A helical minibinder for a Streptomyces TetR-family regulator

The target is a TetR/AcrR family transcriptional regulator from Streptomyces. The site is a largely helical surface that mixes hydrophobic side chains with polar and charged ones, and the binder is a helical miniprotein of 63 residues. All structures here are computer models, and every effect on binding is a prediction from scoring their interfaces, not a measurement.

Target sequence: MTRGFTRRRIKQTALKLFRDQGYDKTSLREIAEHLDVTKAAVYYHFKTKEGILAELFDEHLEPVEDVIAWAEGQLPGLSTRQEALRRYEAALSHAAPLLAILQENHGVLRDLAVGAAYRDLWTRALTLFRDPEADLAGQLRSITALVAVHAAPRALEDAKGSVEDKRRAALAVGLDLLTSADSGDRPTSSTTSMDTGSSDPPHRSAPVPALEMRDAPPHRA

Starting binder: GRRVSESDRKLIRKMTFLFLMIVGQDPSDERIDRLADQVVDLVEREGLSVAEAWERVMLKVLS

Structure prediction before any mutation:
């Protein structure tokens, strides 16, 4: 078995055990036993289970880093934040098994380097969506949009619909929240009389043609 | 009345945890439970949607 193959098998086995029995209850010895290798063979690659988790975290974050880099190259605005949320949600689907472990074990992981990295992920992700010029309610809505796409797949597990339906619903809610945040307040009916003196026909907000450009940054195709 | 399902309680607790992490506040289980109970009370007592109740409680957390 090559070194790269063995290292990958260790990470995959650790991920499964962390999910099935919890991070605290998983040891390097158990990982070795599941792989039918010696404890020394595992120690050759990873000195601690924290090291395994850190490497898994870094690998699963790569798509998130790509979304951040793309968004930083765009003009600021609602449409950029909405597209960033779409790409961010897609990146999360890649990371979902690891994120479940981090969320379910947050107390144990809080004081570890991976816990700090998880917290920093949230800070960086928030900078994609929060408009610092928005009022407090608008900023809350942007935070809630980010929270919703993170939480919904697990929290909606018992709801009817496919996994894809649940992801789509969470994203739709998040996008609506971003729209509300951008307006600077909840829509207040400035009830103009029936005289709609500037009743512009709907235009310029016409949807992008159904054909999506292939040069859009990477996301689920 | 309007009862919050166990699925909605799980969602509220998870959203509360993630919110506290983002704003840099302590996400202790005790605090999460208290905040989640406030959200549930608003839904069941005042008939708010989960989203509306969540916003009201989290605005107090931010203030």

The starting binder, which the modelling cannot place on the target with confidence, is the first baseline. Each mutant is built on the best design so far and compared with it. Replacements are always in the binder.

Met15Phe in the first helix, together with Asp26Ala in a loop, leaves the score about level. One enlarges a hydrophobic side chain and the other removes a charge, but the binder still has no reliable placement, so there are no contacts to compare. Neither is kept.

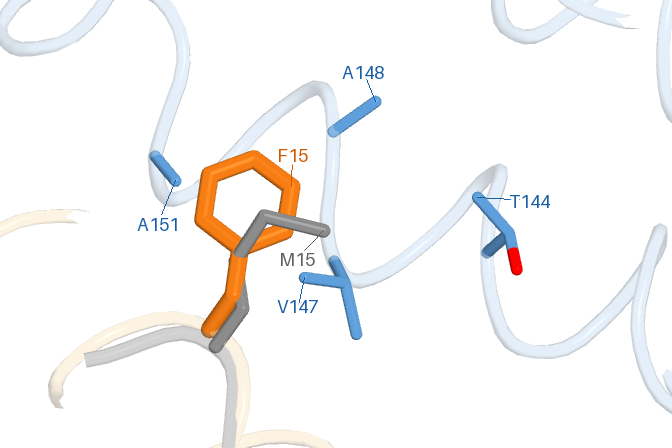
Met15Phe near target Thr144, Val147, Ala148 and Ala151, with the old side chain in gray, the new one in orange and target residues in blue. In every panel, a dashed line is a polar contact in that particular model; some don't hold up in repeat predictions, and the text doesn't count them.

Lys14His, in the first helix, is superior by the score. The binder now settles into a defined position, with His14 resting against target Gln103 and Arg154 and hydrogen bonding to His106. A compact, mostly neutral ring probably suits the neighborhood of an arginine better than a positively charged lysine does. This mutant becomes the baseline.

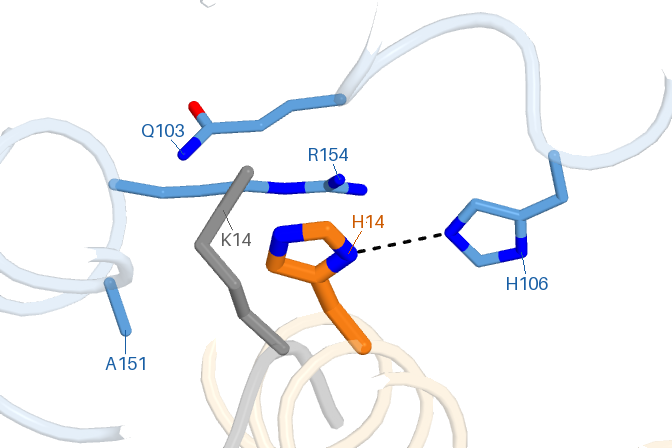
Lys14His with target Gln103, His106, Ala151 and Arg154.

Leu59Trp is far inferior by the score. In the baseline, Leu59 on the third helix lies against target Leu136 and Leu140, and with tryptophan the binder's placement becomes uncertain. The large, rigid indole may simply not fit where these leucines meet, so Leu59 stays.

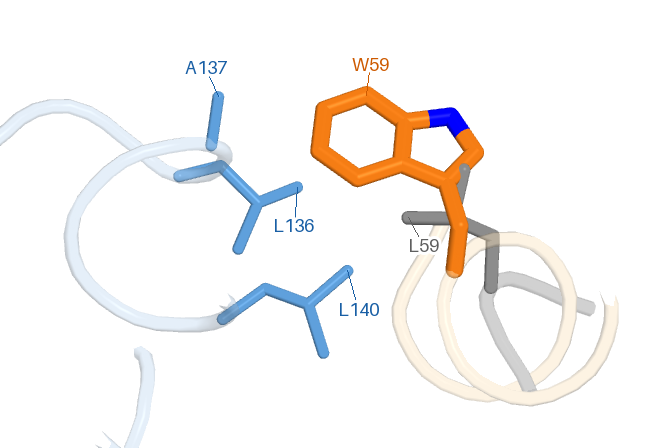
Leu59Trp with target Leu136, Ala137 and Leu140.

Combining Met21Arg with Leu62Pro also gives a far inferior score. Met21 had touched target Leu109 and Arg119, while Leu62, at the end of the third helix, had covered Leu136, Leu140 and Ile143. No dependable binding mode remains. Both replacements disturb hydrophobic contacts, and this mutant alone cannot divide the blame.

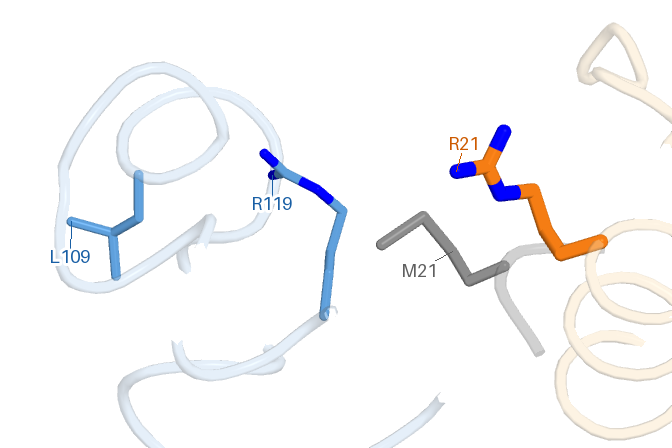
Met21Arg with target Leu109 and Arg119.

The mutant carrying Phe17Tyr and Glu55Asn is inferior by the score. Phe17 had leaned on target His106 and Leu109, and Glu55 had lain against Leu140 while forming a salt bridge with Arg141. Tyrosine adds a hydroxyl that may lack a partner, and asparagine is too short and neutral to replace the glutamate. Either could account for the binder losing its defined position.

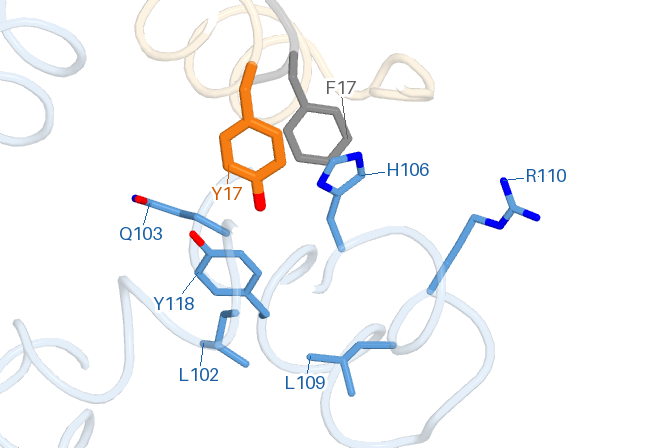
Phe17Tyr with nearby target residues including Gln103, His106 and Leu109.

Val50Ile makes no real difference to the score. Neither side chain holds a consistent target contact from this spot on the third helix. The binder shifts, bringing its Ile22 against target Val147, but that earns no clear advantage and the baseline is unchanged.

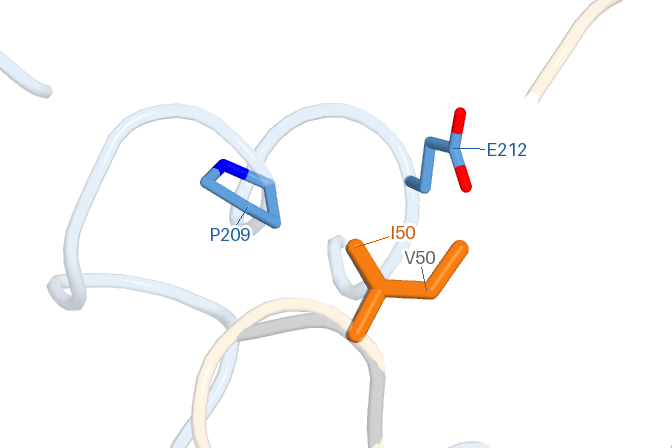
Val50Ile near target Pro209 and Glu212, with the old binder laid onto the new pose.

With His14Tyr and Met21Leu, the design is inferior by the score. Tyr14 keeps target Gln103 and Arg154 and adds Ala151, but loses the hydrogen bond to His106. Leu21 keeps Leu109 and Arg119 and adds Tyr118 and Trp122. Elsewhere, the salt bridge from binder Asp29 to target Arg110 disappears. The extra packing may not make up for the lost polar interactions, and both replacements are dropped.

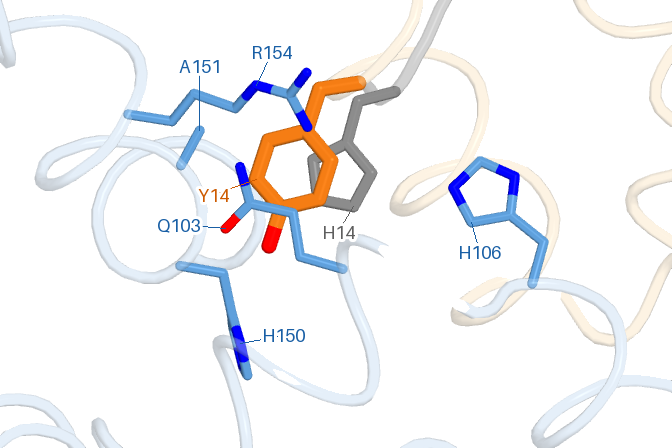
His14Tyr with target Gln103, His106, His150, Ala151 and Arg154.

Leu62Pro on its own is inferior by the score. The leucine's contacts with target Leu136, Leu140 and Ile143 give way to an uncertain placement. Proline has little reach and cannot donate a backbone hydrogen bond, so it probably both uncovers this hydrophobic patch and frays the end of the helix.

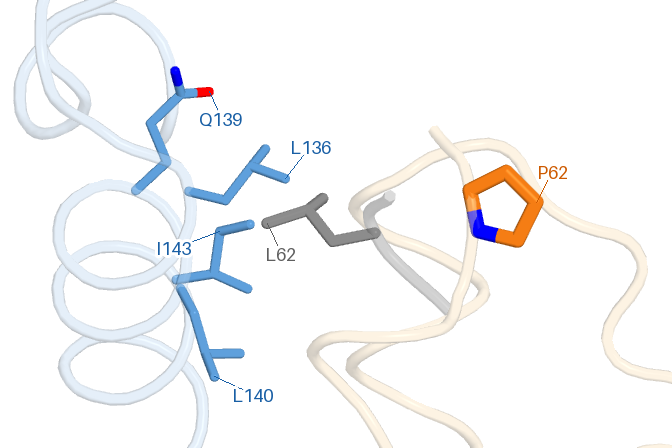
Leu62Pro with target Leu136, Gln139, Leu140 and Ile143, the mutant laid onto the earlier design's pose.

For Met21Arg alone, the score is far inferior. Methionine had fitted against target Leu109 and Arg119, whereas arginine leaves the binder without a convincing position. A positive charge beside a leucine and another arginine is a likely mismatch. Each half of the earlier Met21Arg and Leu62Pro pair is therefore harmful by itself, the arginine more so.

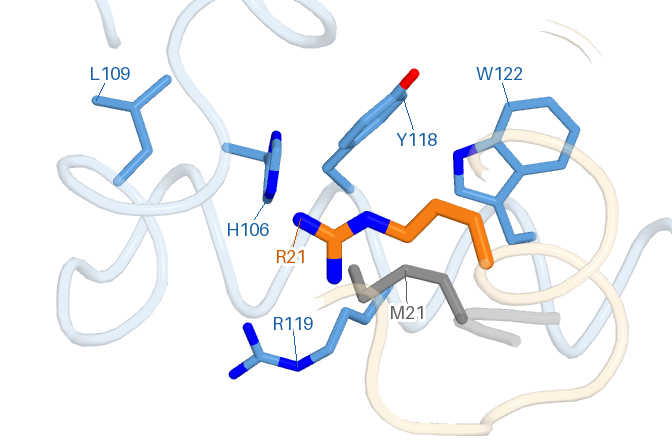
Met21Arg with target His106, Leu109, Tyr118, Arg119 and Trp122.

Phe19Asp produces a far inferior score. From the first helix, Phe19 covers target Leu140 and Ile143, the same patch that the third helix uses. Aspartate removes the ring and offers a charge to a hydrophobic surface, which plausibly explains why the binder can no longer be placed reliably.

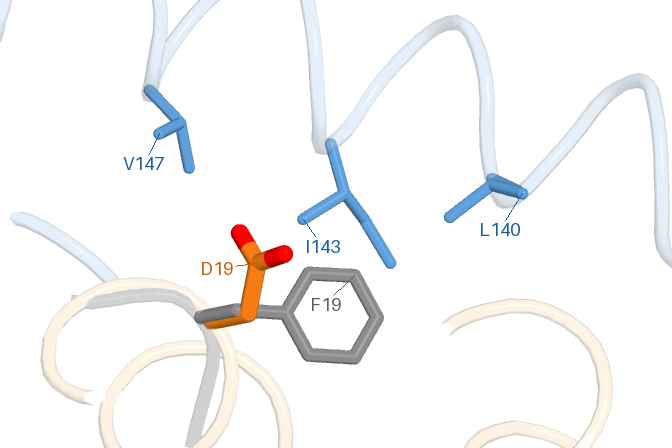
Phe19Asp with target Leu140, Ile143 and Val147, the mutant laid onto the earlier design's pose.

Phe19Leu paired with Leu62Asn is likewise far inferior by the score. Both original residues touch target Leu140 and Ile143, and Leu62 also reaches Leu136. With one made smaller and the other polar, the binding mode is again unresolved. The patch seems to need good hydrophobic cover, though whether Leu19 alone would be tolerated remains unknown.

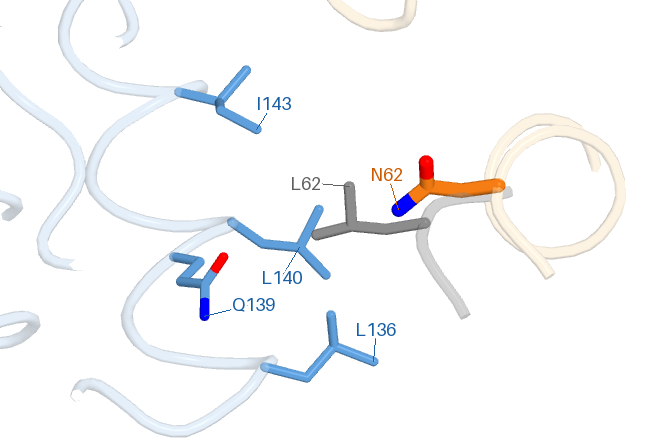
Leu62Asn with target Leu136, Gln139, Leu140 and Ile143.

Asp8Glu with Leu18Trp is far superior by the score. Position 8 has no lasting target contact before or after. Leu18 had touched target Trp122 and Val147, while Trp18 spreads across Leu99, Gln103, His150 and Ala151. The rest of the first helix adjusts: Lys10 gains a salt bridge to target Asp158, His14 trades Gln103 for Ala155, Phe17 trades Leu109 for Gln103, and Met21 leaves Arg119. A broad indole filling space between target helices is the likelier cause of the gain, although neither replacement is tested alone. Both enter the baseline.

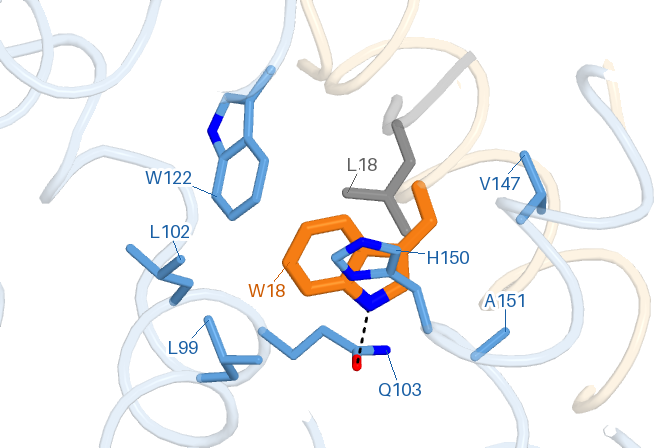
Leu18Trp with target residues including Leu99, Gln103, Trp122, His150 and Ala151.

The score is far inferior for Met15Leu with Ile22Val. Met15 had packed against target Val147 and Ala151, which leucine only grazes. Val22 keeps Leu126 and Leu146 but loses the isoleucine's contacts with Val147 and His150. Binder His14 and Phe17 regain Gln103 and Leu109, respectively, but the contacts of Lys10 with Asp158, His14 with Ala155 and Leu62 with Leu136 are lost. Two shorter side chains probably leave the area around target Val147 underfilled, and the baseline stands.

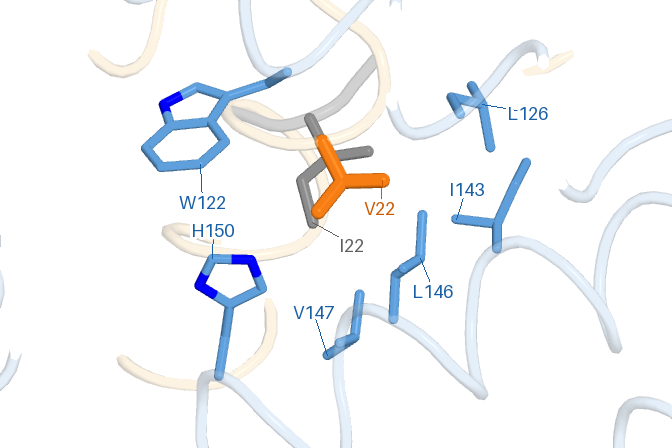
Ile22Val with target residues including Leu126, Leu146, Val147 and His150.

Val23Thr together with Val50Ile is superior by the score. Threonine, similar in shape to valine, preserves the contact with target Ile143. Ile50 now reaches target Pro209, where valine had no regular partner. That added hydrophobic contact may help, but Val50Ile was neutral on an earlier baseline, so the gain could depend on Thr23 or on the other intervening changes. Both replacements are carried forward.

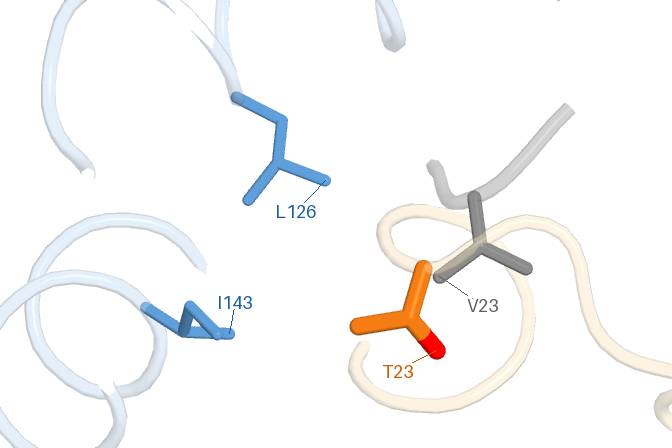
Val23Thr with target Leu126 and Ile143.

Met21Leu with Ser49Thr scores about the same as the baseline. Leucine meets target Leu109 just as methionine does, and loop position 49 makes no steady contact with either side chain. Position 21 appears to accept either hydrophobic residue in this setting, but neither replacement is adopted.

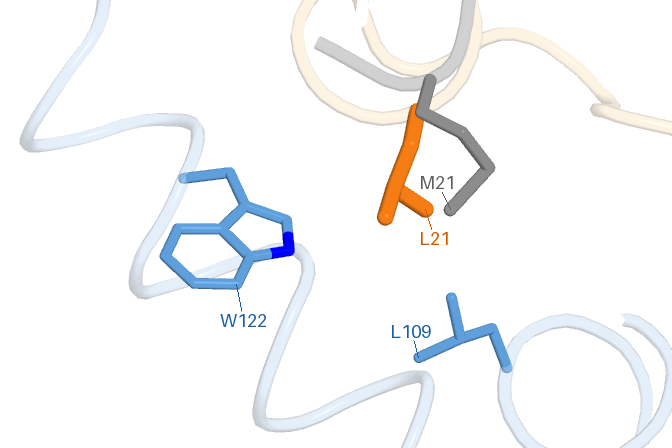
Met21Leu with target Leu109 and Trp122.

Leu11Phe with Asp29Pro leaves the score essentially unchanged. Leu11 touches target Ala155, Val208 and Pro209. As the binder shifts, Phe11 keeps Ala155 and exchanges the other two for Leu156 and Leu211. Position 29, on the second helix, has no persistent target contact in either design. One set of hydrophobic contacts seems to substitute for another, and the baseline is retained.

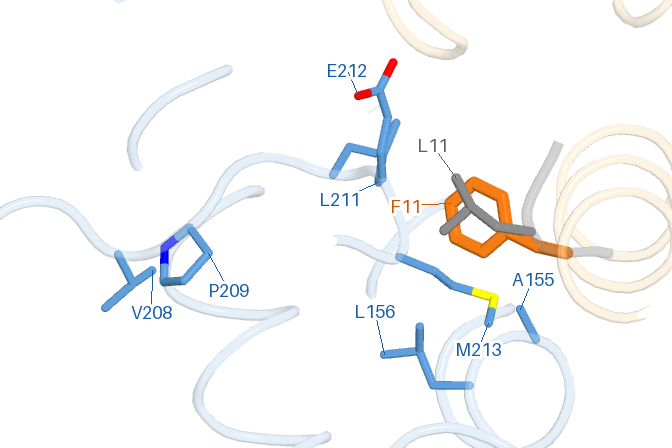
Leu11Phe with target residues including Ala155, Leu156, Val208, Pro209 and Leu211.

The best design overall carries Asp8Glu, Lys14His, Leu18Trp, Val23Thr and Val50Ile. It is far superior to the start by the score, and its interface is predicted with confidence.

Final binder: GRRVSESERKLIRHMTFWFLMITGQDPSDERIDRLADQVVDLVEREGLSIAEAWERVMLKVLS

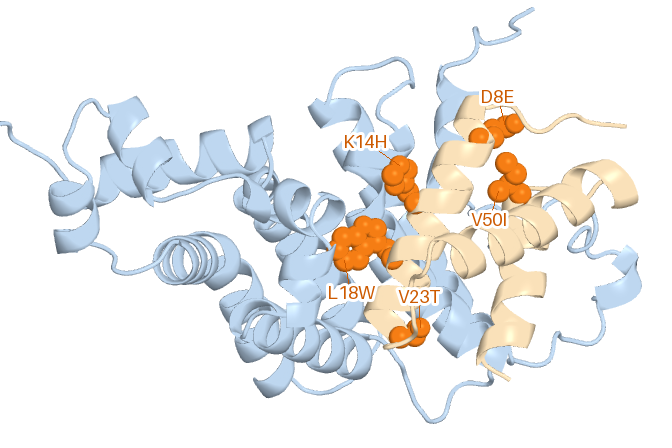
The final complex, with the target in pale blue, the binder in pale orange and side chains that differ from the start as orange spheres.

Against this target, the predictions favor a hydrophobic face formed by the binder's first and third helices. At its center, they favor a broad aromatic such as Trp18 beside target Gln103, Trp122, His150 and Ala151, with Met15 and Ile22 long enough to reach Val147. Binder Phe19, Met58, Leu59 and Leu62 cover the patch formed by target Leu136, Leu140 and Ile143. Histidine is preferred to lysine at binder position 14, near target Arg154. Binder Phe17 lies against Gln103 and His106, while positions 11 and 21 appear to allow some choice of hydrophobic residue.

Around that core, the final model has salt bridges from binder Lys10 to target Glu157 and Asp158 and from binder Glu55 to target Arg141. Binder Ser7 and Trp54 hydrogen bond to target Glu212 and Thr144, respectively, though none of these polar contacts is tested in isolation. The predictions disfavor aspartate at binder position 19, arginine at 21, tryptophan at 59 and proline at 62, as well as shortening the side chains at 15 and 22 together.